# Fitting a minibinder to a GCN5 family acetyltransferase

The starting design is a helical minibinder of 66 residues that rests its first and fourth helices against a GCN5 family acetyltransferase from Bacillales, mostly on the target's strands. All structures and binding effects described here are computed predictions, not laboratory measurements.

Target sequence: MIKKIEITNKRNAENVMNIQIPSYEIEAEIIGYFDIPPLKDSIPALMHCGETFIGYYINEELSGVLSFKCEKDIIDIHRLMVHPSHFRKGIAKGLLEYIERNAMGIKTLIVSTGSKNIPAIHFYEKFGFVKTGETVINSQLSLSSFMKKIK

Starting binder: SPSRRRLTAREALRLLRSAGFRPSPEAAARIKRMSREELLAILRERPEELGLSPETVQAYLNVLEQ

Here is the predicted structure of the unmutated complex.
């Protein structure tokens, strides 16, 4: 059900992009700003981004994706995306639980999201993340950063 | 509560990369070895040197100059 995606495979990257675009279109609508980087990704950029990708499959269909980089004892979550047709099935929660269960030697999870993405903020807070800061990117975009210590 | 501490080049890389403002792996490796001041100088004076999109250059400038 949940497994690693070999993102350097072009077909796998295409499948991930089919999740990424509709998922981030919803985020862009929520924050009122559509010029966000995940909507401008290319397949080559995705294949070579250096992130680790985990997929949530329902009946062999990819339905959600989490990506991260690991540095020292920190997992830095880069993407958490669910296809809109699979909302409210616990997919995002399942992906985070998978990462936390398999976090050998990791002390901290970190993530950032748009400050206007209230649903995402509430989701992270309910999963035990606490806000650590806010950074202005431009006049239309600020990021709220979060962390969760794991043991 | 939000911090007003200036971000290092490595911290800015981590934050902006996680938000999708991603340099190439080669540029990221260079950024990790730079001081904040070295990165600012390149972004201000030779922005094409790192191969970043104009939008990514501006995002780094905005974050680092806070």
């Amino acid at each position: 059900m949940i497994k690693k995606i070999e993102i350097t495979n072009k077909r796998n990257a295409e499948n991930v992009m089919n999740i990424q675009i509709p998922s981030y279109e919803i985020e862009a609508e929520i924050i009122g700003y559509f010029d966000i980087p995940p909507l401008k990704d290319s397949i080559p950029a995705l294949m070579h981004c250096g992130e680790t990708f985990i997929g949530y499959y329902i009946n062999e269909e990819l339905s959600g994706v989490l990506s991260f980089k690991c540095e020292k004892d920190i997992i830095d979550i880069h993407r958490l995306m669910v296809h809109p047709s699979h909302f409210r099935k616990g997919i995002a929660k399942g992906l985070l639980e998978y990462i936390e269960r398999n976090a050998m030697g990791i002390k901290t999870l970190i993530v950032s999201t748009g400050s206007k993405n209230i649903p995402a903020i509430h989701f992270y807070e309910k999963f035990g993340f606490v806000k650590t800061g806010e950074t202005v990117i431009n006049s239309q975009l600020s990021l709220s950063s979060f962390m969760k210590k794991i043991k | 509560s939000p911090s007003r501490r200036r971000l290092t080049a490595r911290e800015a890389l981590r934050l902006l990369r996680s938000a999708g403002f991603r340099p190439s792996p080669e540029a990221a490796a260079r950024i990790k070895r730079m001081s904040r001041e070295e990165l600012l100088a390149i972004l201000r004076e030779r922005p094409e040197e790192l191969g970043l999109s104009p939008e990514t250059v501006q995002a780094y400038l905005n974050v680092l100059e806070q």

On binder helix 1, Arg14 and Arg17 form salt bridges with target Glu71, while Leu15 and Ala19 lie against target Leu143. In the following loop, binder Phe21 touches target Pro37 and Ile137. Helix 4 and the binder's tail meet the target strand from Thr135 to Ile137.

Each variant mutates the template, meaning the best binder so far, and is compared with it. Mutations carry forward only when a variant becomes the template.

## The contact helices and their scaffold

The first variant changes leucine 15 to phenylalanine, alanine 19 to glutamate and glycine 20 to proline. Predicted binding goes down sharply, and no reliable bound pose emerges. A bulkier ring and a new charge may both fit poorly near target Leu143, and proline may distort the turn after helix 1, but these effects cannot be separated.

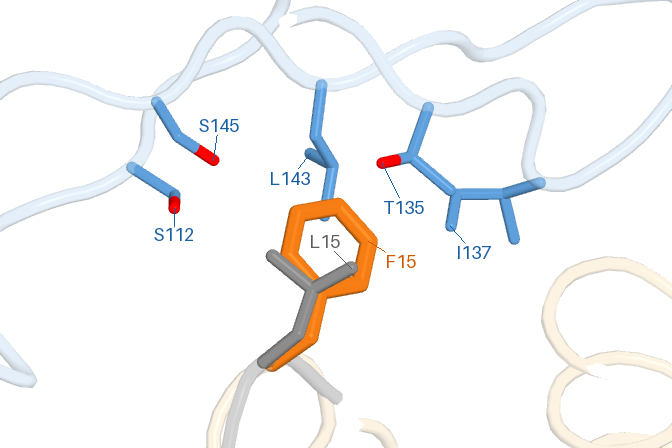
Leucine 15 to phenylalanine, overlaid on the template's pose near target Thr135 and Leu143, with the old side chain gray, the new one orange and target residues blue. Throughout, dashed lines are the polar contacts of just the one model drawn; a bond that most other predictions lack is treated as absent in the text.

If isoleucine 42 is changed to glutamine, the binder is expected to bind about equally well. Neither side chain makes steady contact with the target from this position in helix 3, and the template keeps isoleucine.

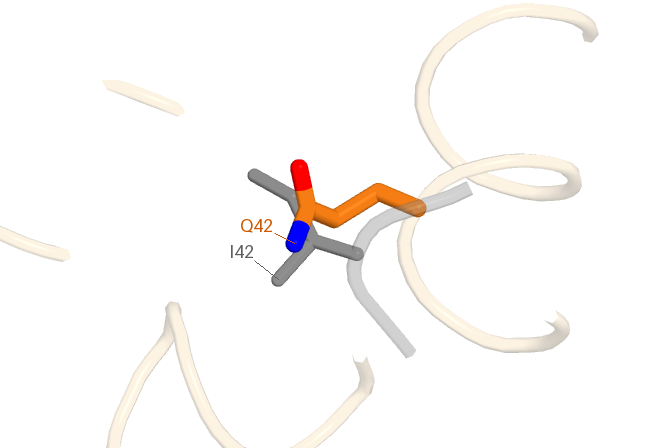
Isoleucine 42 to glutamine, with no target residue near enough to draw.

Changing arginine 17 to lysine, asparagine 62 to tyrosine and glutamine 66 to glutamate flags a large predicted affinity loss. The binder cannot be placed with confidence. In the template, Arg17 pairs with target Glu71, while Asn62 and Gln66 hydrogen-bond to the target backbone at Ile137 and Val136. Replacing both amides may break that hold.

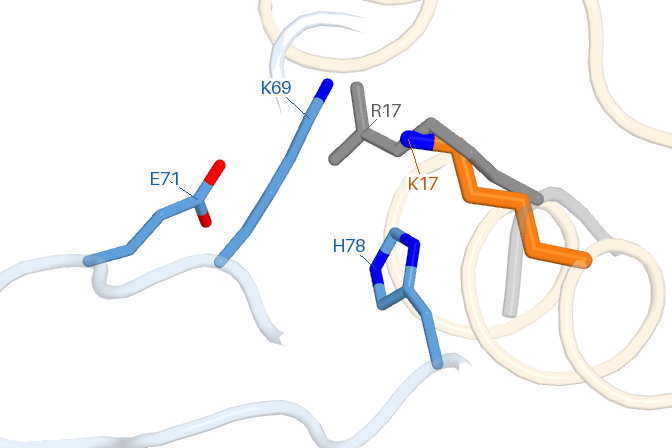
Arginine 17 to lysine beside target Lys69, Glu71 and His78.

For glutamate 55 to lysine, asparagine 62 to glutamine and valine 63 to isoleucine, the model estimates greatly diminished binding, with no dependable pose. Binder Glu55 only grazes target Lys40, whereas Asn62 and Val63 sit against target Ile137 and Thr135. Enlarging both could crowd the strand.

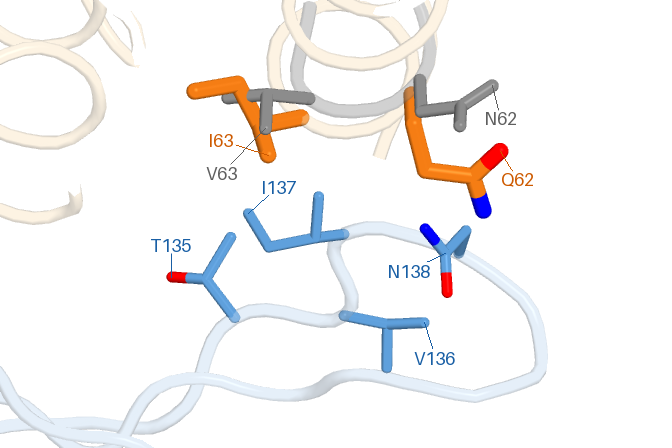
Valine 63 to isoleucine and asparagine 62 to glutamine along target Thr135 to Asn138.

## Helix 1 and its flanking loops

With proline 2 to lysine, serine 18 to alanine, alanine 19 to glycine and phenylalanine 21 to leucine, computed binding falls steeply. The pose becomes uncertain. The variant trims side chains that rest on target His78, Leu143, Pro37 and Ile137, so lost packing is a plausible cause, and glycine may also loosen the helix.

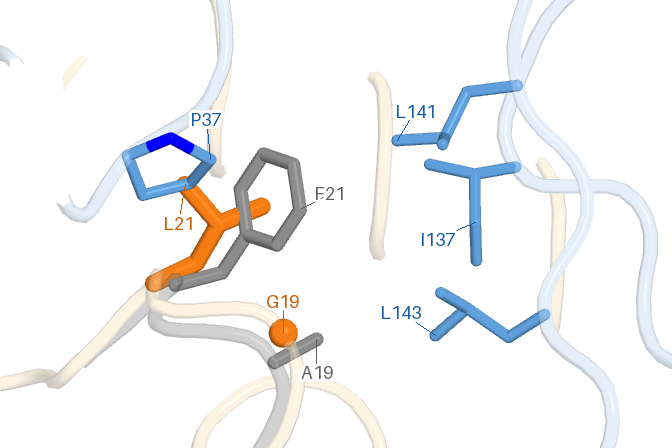
Alanine 19 to glycine and phenylalanine 21 to leucine, overlaid on the template's pose near target Pro37, Ile137 and Leu143.

If we change serine 1 to alanine, leucine 16 to tyrosine, arginine 17 to glutamate and arginine 22 to tyrosine, the binder is predicted to bind far worse. No convincing complex forms. Binder Arg17 pairs with target Glu71, and Arg22 with target Asp41 and Glu51. Neither replacement can form those salt bridges, which may contribute.

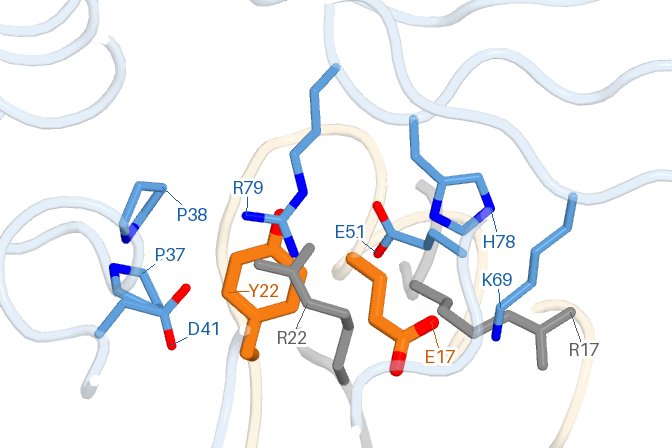
Arginine 22 to tyrosine and arginine 17 to glutamate among target Asp41, Glu51, Lys69 and His78.

The flag on arginine 22 to glutamate, lysine 32 to glutamate and asparagine 62 to proline is a large predicted loss of affinity, with the pose unresolved. Both charge reversals remove salt bridges, including that of binder Lys32 with target Glu71, and may substitute repulsion. Proline could also disrupt helix 4.

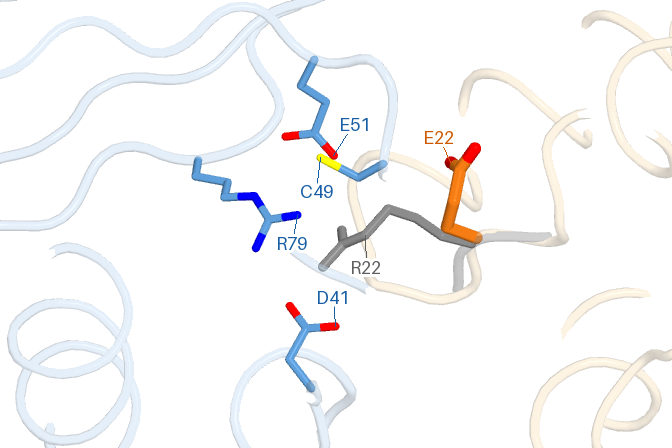
Arginine 22 to glutamate, overlaid on the template's pose near target Asp41, Glu51 and Arg79.

The model estimates that leucine 7 to lysine boosts binding greatly, and this variant becomes the template. Leucine in this loop has no steady target contact, and lysine only brushes target Thr135. Elsewhere, binder Leu16 gains packing on target Ile137 as Asn62 loses it, and binder Arg22 reaches target Cys49. These modest changes do not explain so large a gain.

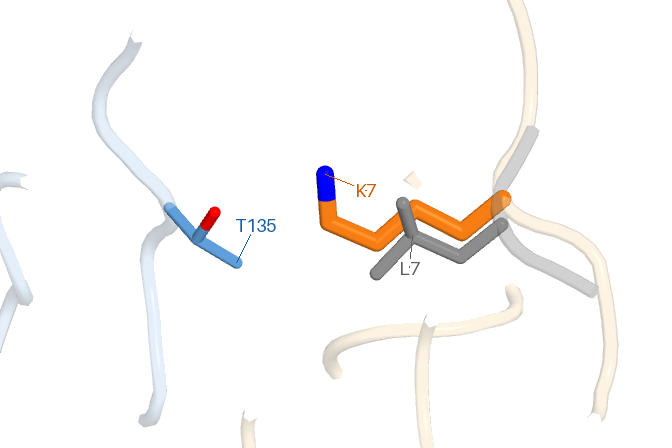
Leucine 7 to lysine near target Thr135.

What happens with lysine 7 to glutamine is that predicted binding goes down. Both residues merely graze target Thr135, and binder Asn62 regains its packing on target Ile137. Since lysine outperforms both leucine and glutamine, its positive charge may matter, although no salt bridge appears.

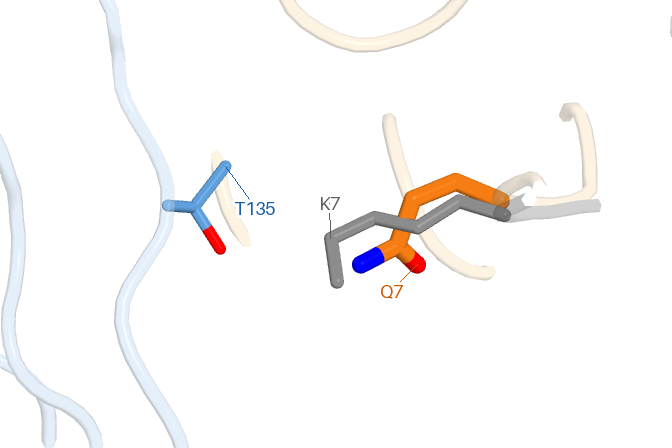
Lysine 7 to glutamine near target Thr135.

## Facing target Pro37 and Leu143

If the mutations are leucine 15 to isoleucine, serine 18 to alanine, alanine 19 to isoleucine and glutamate 55 to isoleucine, expected binding is far worse. The model finds no trustworthy placement. Isoleucine branches close to the backbone and may fit awkwardly in helix 1 beside target Leu143. The salt bridge that binder Glu55 now makes with target Lys40 also becomes impossible.

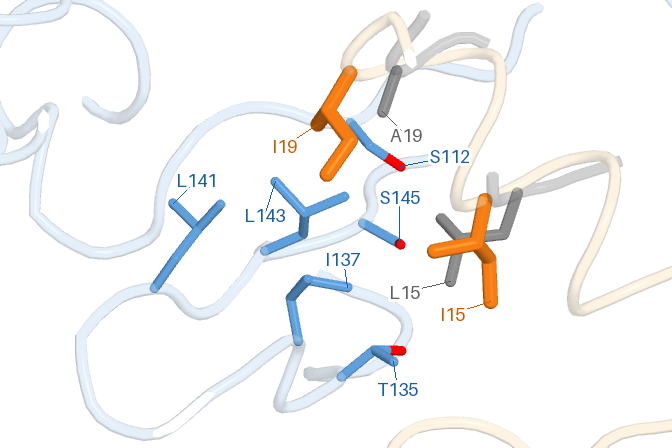
Alanine 19 to isoleucine and leucine 15 to isoleucine facing target Thr135, Leu141 and Leu143.

Alanine 19 to tyrosine, proline 23 to valine and proline 54 to glutamate together flag a predicted affinity gain, and all enter the template. Binder Ala19 only skims the surface, whereas Tyr19 packs against target Glu27, Ile36, Pro37, Leu141 and Leu143 and hydrogen-bonds to Glu27. A ring tipped with a hydroxyl suits this largely hydrophobic patch with an acidic edge.

Binder positions 23 and 54 make no steady contact before or after, so tyrosine is the likeliest contributor, though it is not tested alone. The gain comes even though binder Arg17 loses its bridge to target Glu71 and its packing on Lys69, and binder Arg22 leaves target Cys49.

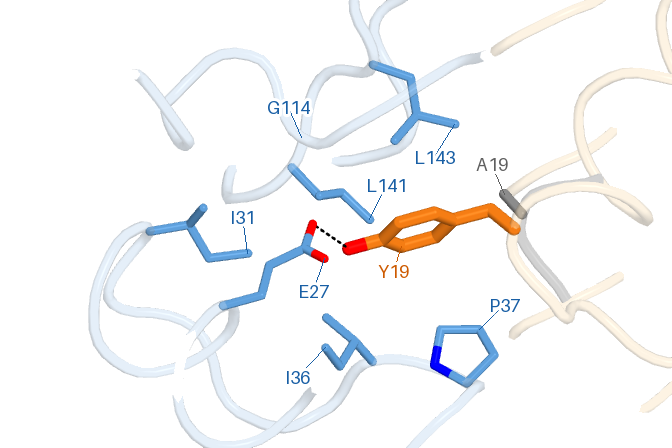
Alanine 19 to tyrosine among target Glu27, Ile36, Pro37, Leu141 and Leu143.

By the model's estimate, phenylalanine 21 to isoleucine diminishes binding severely. The ring spans target Pro37 and Ile137, while isoleucine scarcely reaches Pro37. Binder Arg14 and Leu15 also lose packing on target Asp76 and Leu143, and binder Tyr19 loses its hydrogen bond. This suggests that the ring helps seat all of helix 1.

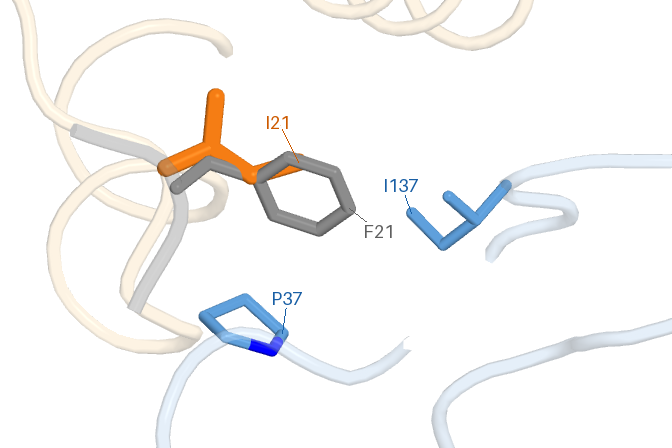
Phenylalanine 21 to isoleucine beside target Pro37 and Ile137.

With arginine 14 to methionine, leucine 15 to lysine, phenylalanine 21 to histidine and lysine 32 to arginine, modelled binding drops a long way. No clear pose remains. Binder Arg14 lies on target Asp76 and Ile110, and methionine offers the acid no complementary charge. Lysine and histidine also bring polarity to hydrophobic contacts, probably at a cost.

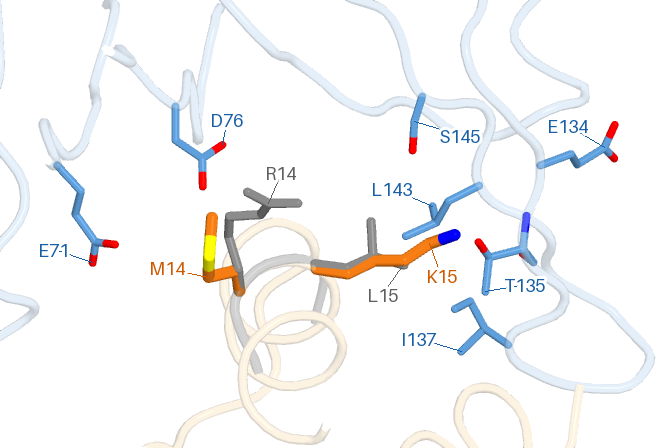
Leucine 15 to lysine and arginine 14 to methionine, overlaid on the template's pose near target Asp76, Thr135 and Leu143.

## Around the target strand at Ile137

If we change serine 35 to threonine, tyrosine 60 to phenylalanine, leucine 61 to isoleucine and asparagine 62 to serine, the binder is predicted to bind better. This becomes the template. Of these positions, only 62 steadily touches the target. Asparagine hydrogen-bonds to the backbone of target Ile137, while serine bonds to the backbone of both Val136 and Ile137.

Binder Gln66 also gains packing on target Thr135, as binder Leu16 eases off target Ile137. A short polar side chain may fit the strand more closely, although the accompanying mutations could help by adjusting the fold.

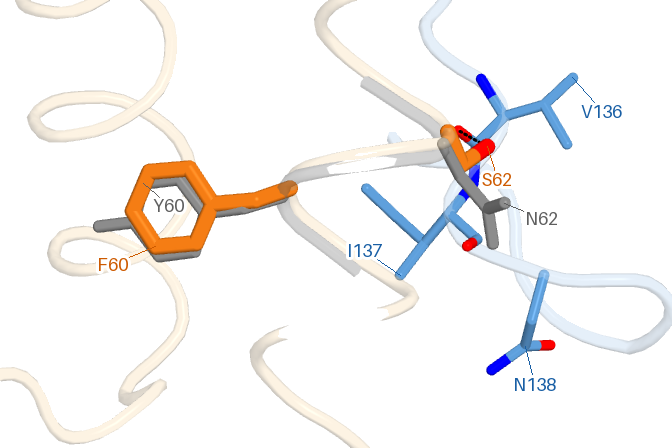
Asparagine 62 to serine and tyrosine 60 to phenylalanine, with target Val136, Ile137 and Asn138.

For leucine 15 to isoleucine, phenylalanine 21 to glutamate and glutamate 55 to glutamine, the flag is a large predicted affinity loss. The binder shifts, and its Ile15 has no steady contact. Binder Glu21 hydrogen-bonds to target Asn138 in place of the ring's packing, and Gln55 trades the bridge with target Lys40 for a hydrogen bond to target Ser139. Binder Lys7 and Arg14 lose their bonds to target Thr135 and Asp76. The new polar contacts apparently cannot repay these losses.

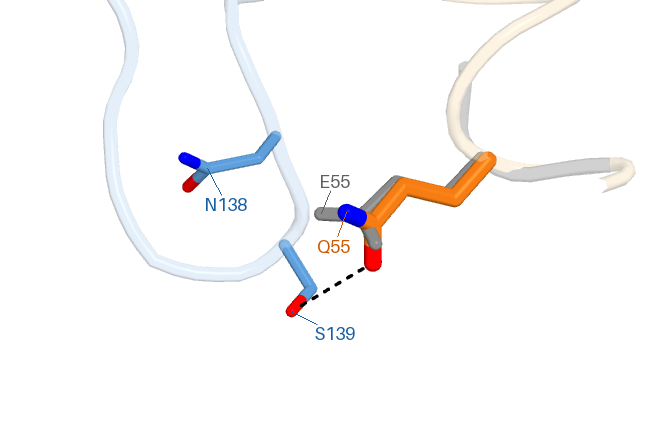
Glutamate 55 to glutamine near target Asn138 and Ser139, with the template overlaid on the new pose.

The model estimates that valine 63 to methionine weakens binding. Valine rests on target Thr135, and methionine reaches Ile137 as well. However, binder Ser62 loses its packing and hydrogen bond at target Ile137, and binder Arg14 its packing on target Asp76. The longer side chain seems to gain contact at its neighbour's expense.

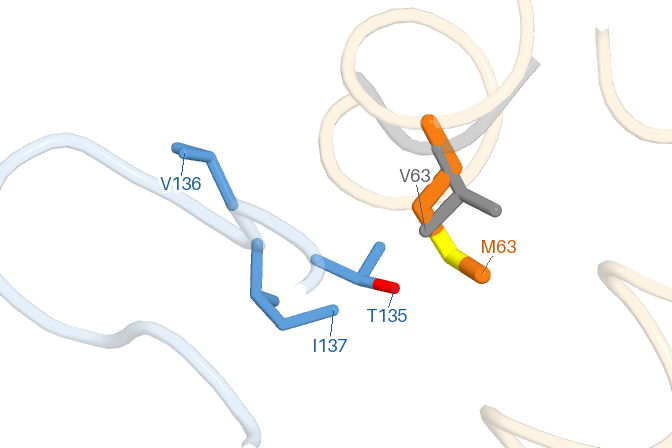
Valine 63 to methionine beside target Thr135, Val136 and Ile137.

What happens with valine 63 to alanine is that predicted binding stays roughly put, so the template keeps valine. Alanine touches target Thr135 and Val136 only lightly, while binder Lys7 gains packing on Thr135. This position appears to tolerate shrinking better than growing.

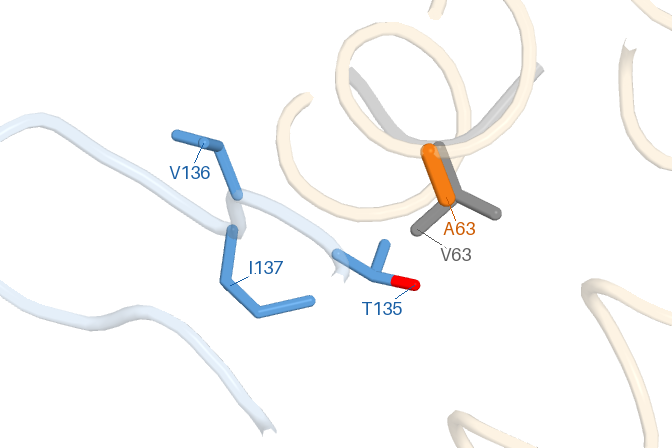
Valine 63 to alanine beside target Thr135, Val136 and Ile137.

If we change leucine 16 to tyrosine, phenylalanine 21 to tryptophan, glutamate 55 to tyrosine and glutamine 66 to asparagine, expected binding is much worse, and no credible pose is found. Larger rings may crowd target Pro37 and Ile137. Binder Tyr55 cannot keep the salt bridge to target Lys40, and Asn66 may fall short of the target backbone at Val136.

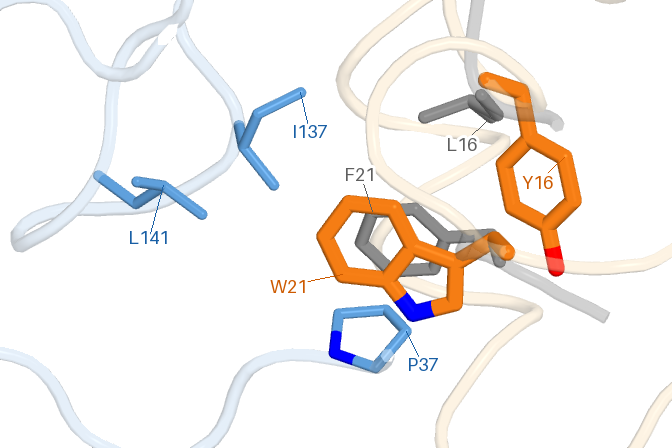
Phenylalanine 21 to tryptophan and leucine 16 to tyrosine near target Pro37, Ile137 and Leu141.

## The whole interface

The best design overall: SPSRRRKTAREALRLLRSYGFRVSPEAAARIKRMTREELLAILRERPEELGLSEETVQAFISVLEQ

It differs from the start by carrying Lys7, Tyr19, Val23, Thr35, Glu54, Phe60, Ile61 and Ser62. Its predicted binding is far better, and its interface is modelled with confidence.

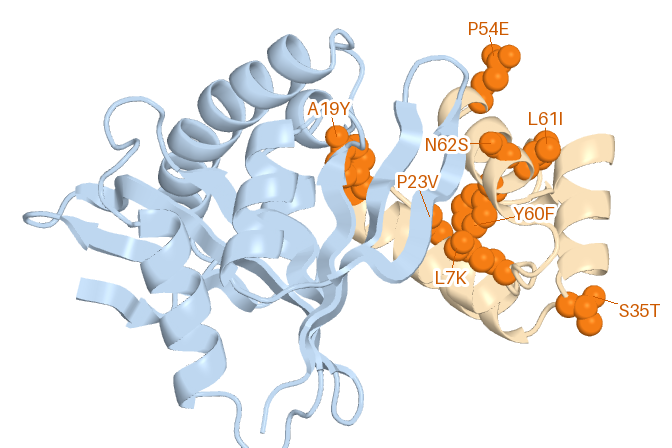
The final complex, with the target pale blue, the binder pale orange and side chains that differ from the start as orange spheres.

The predictions favor a hydrophobic centre on the binder: Leu15 against target Thr135 and Leu143, Phe21 across target Pro37 and Ile137, and Tyr19 covering the neighbouring patch while bonding to target Glu27. Around it they favor binder Lys7 hydrogen-bonded to target Thr135, Arg14 paired with target Asp76, and Glu55 with target Lys40. Along the target strand, they favor a short polar Ser62 and the longer Gln66 bonding to backbone, with valine or alanine at binder position 63. The evidence is most direct for positions 7, 21 and 63, each mutated alone, while the rest is inferred from contacts and combined mutations.

The same predictions argue against replacing the Phe21 ring, placing charge in the hydrophobic centre, or enlarging binder positions 62 and 63. An added contact appears worthwhile when it leaves these anchors in place.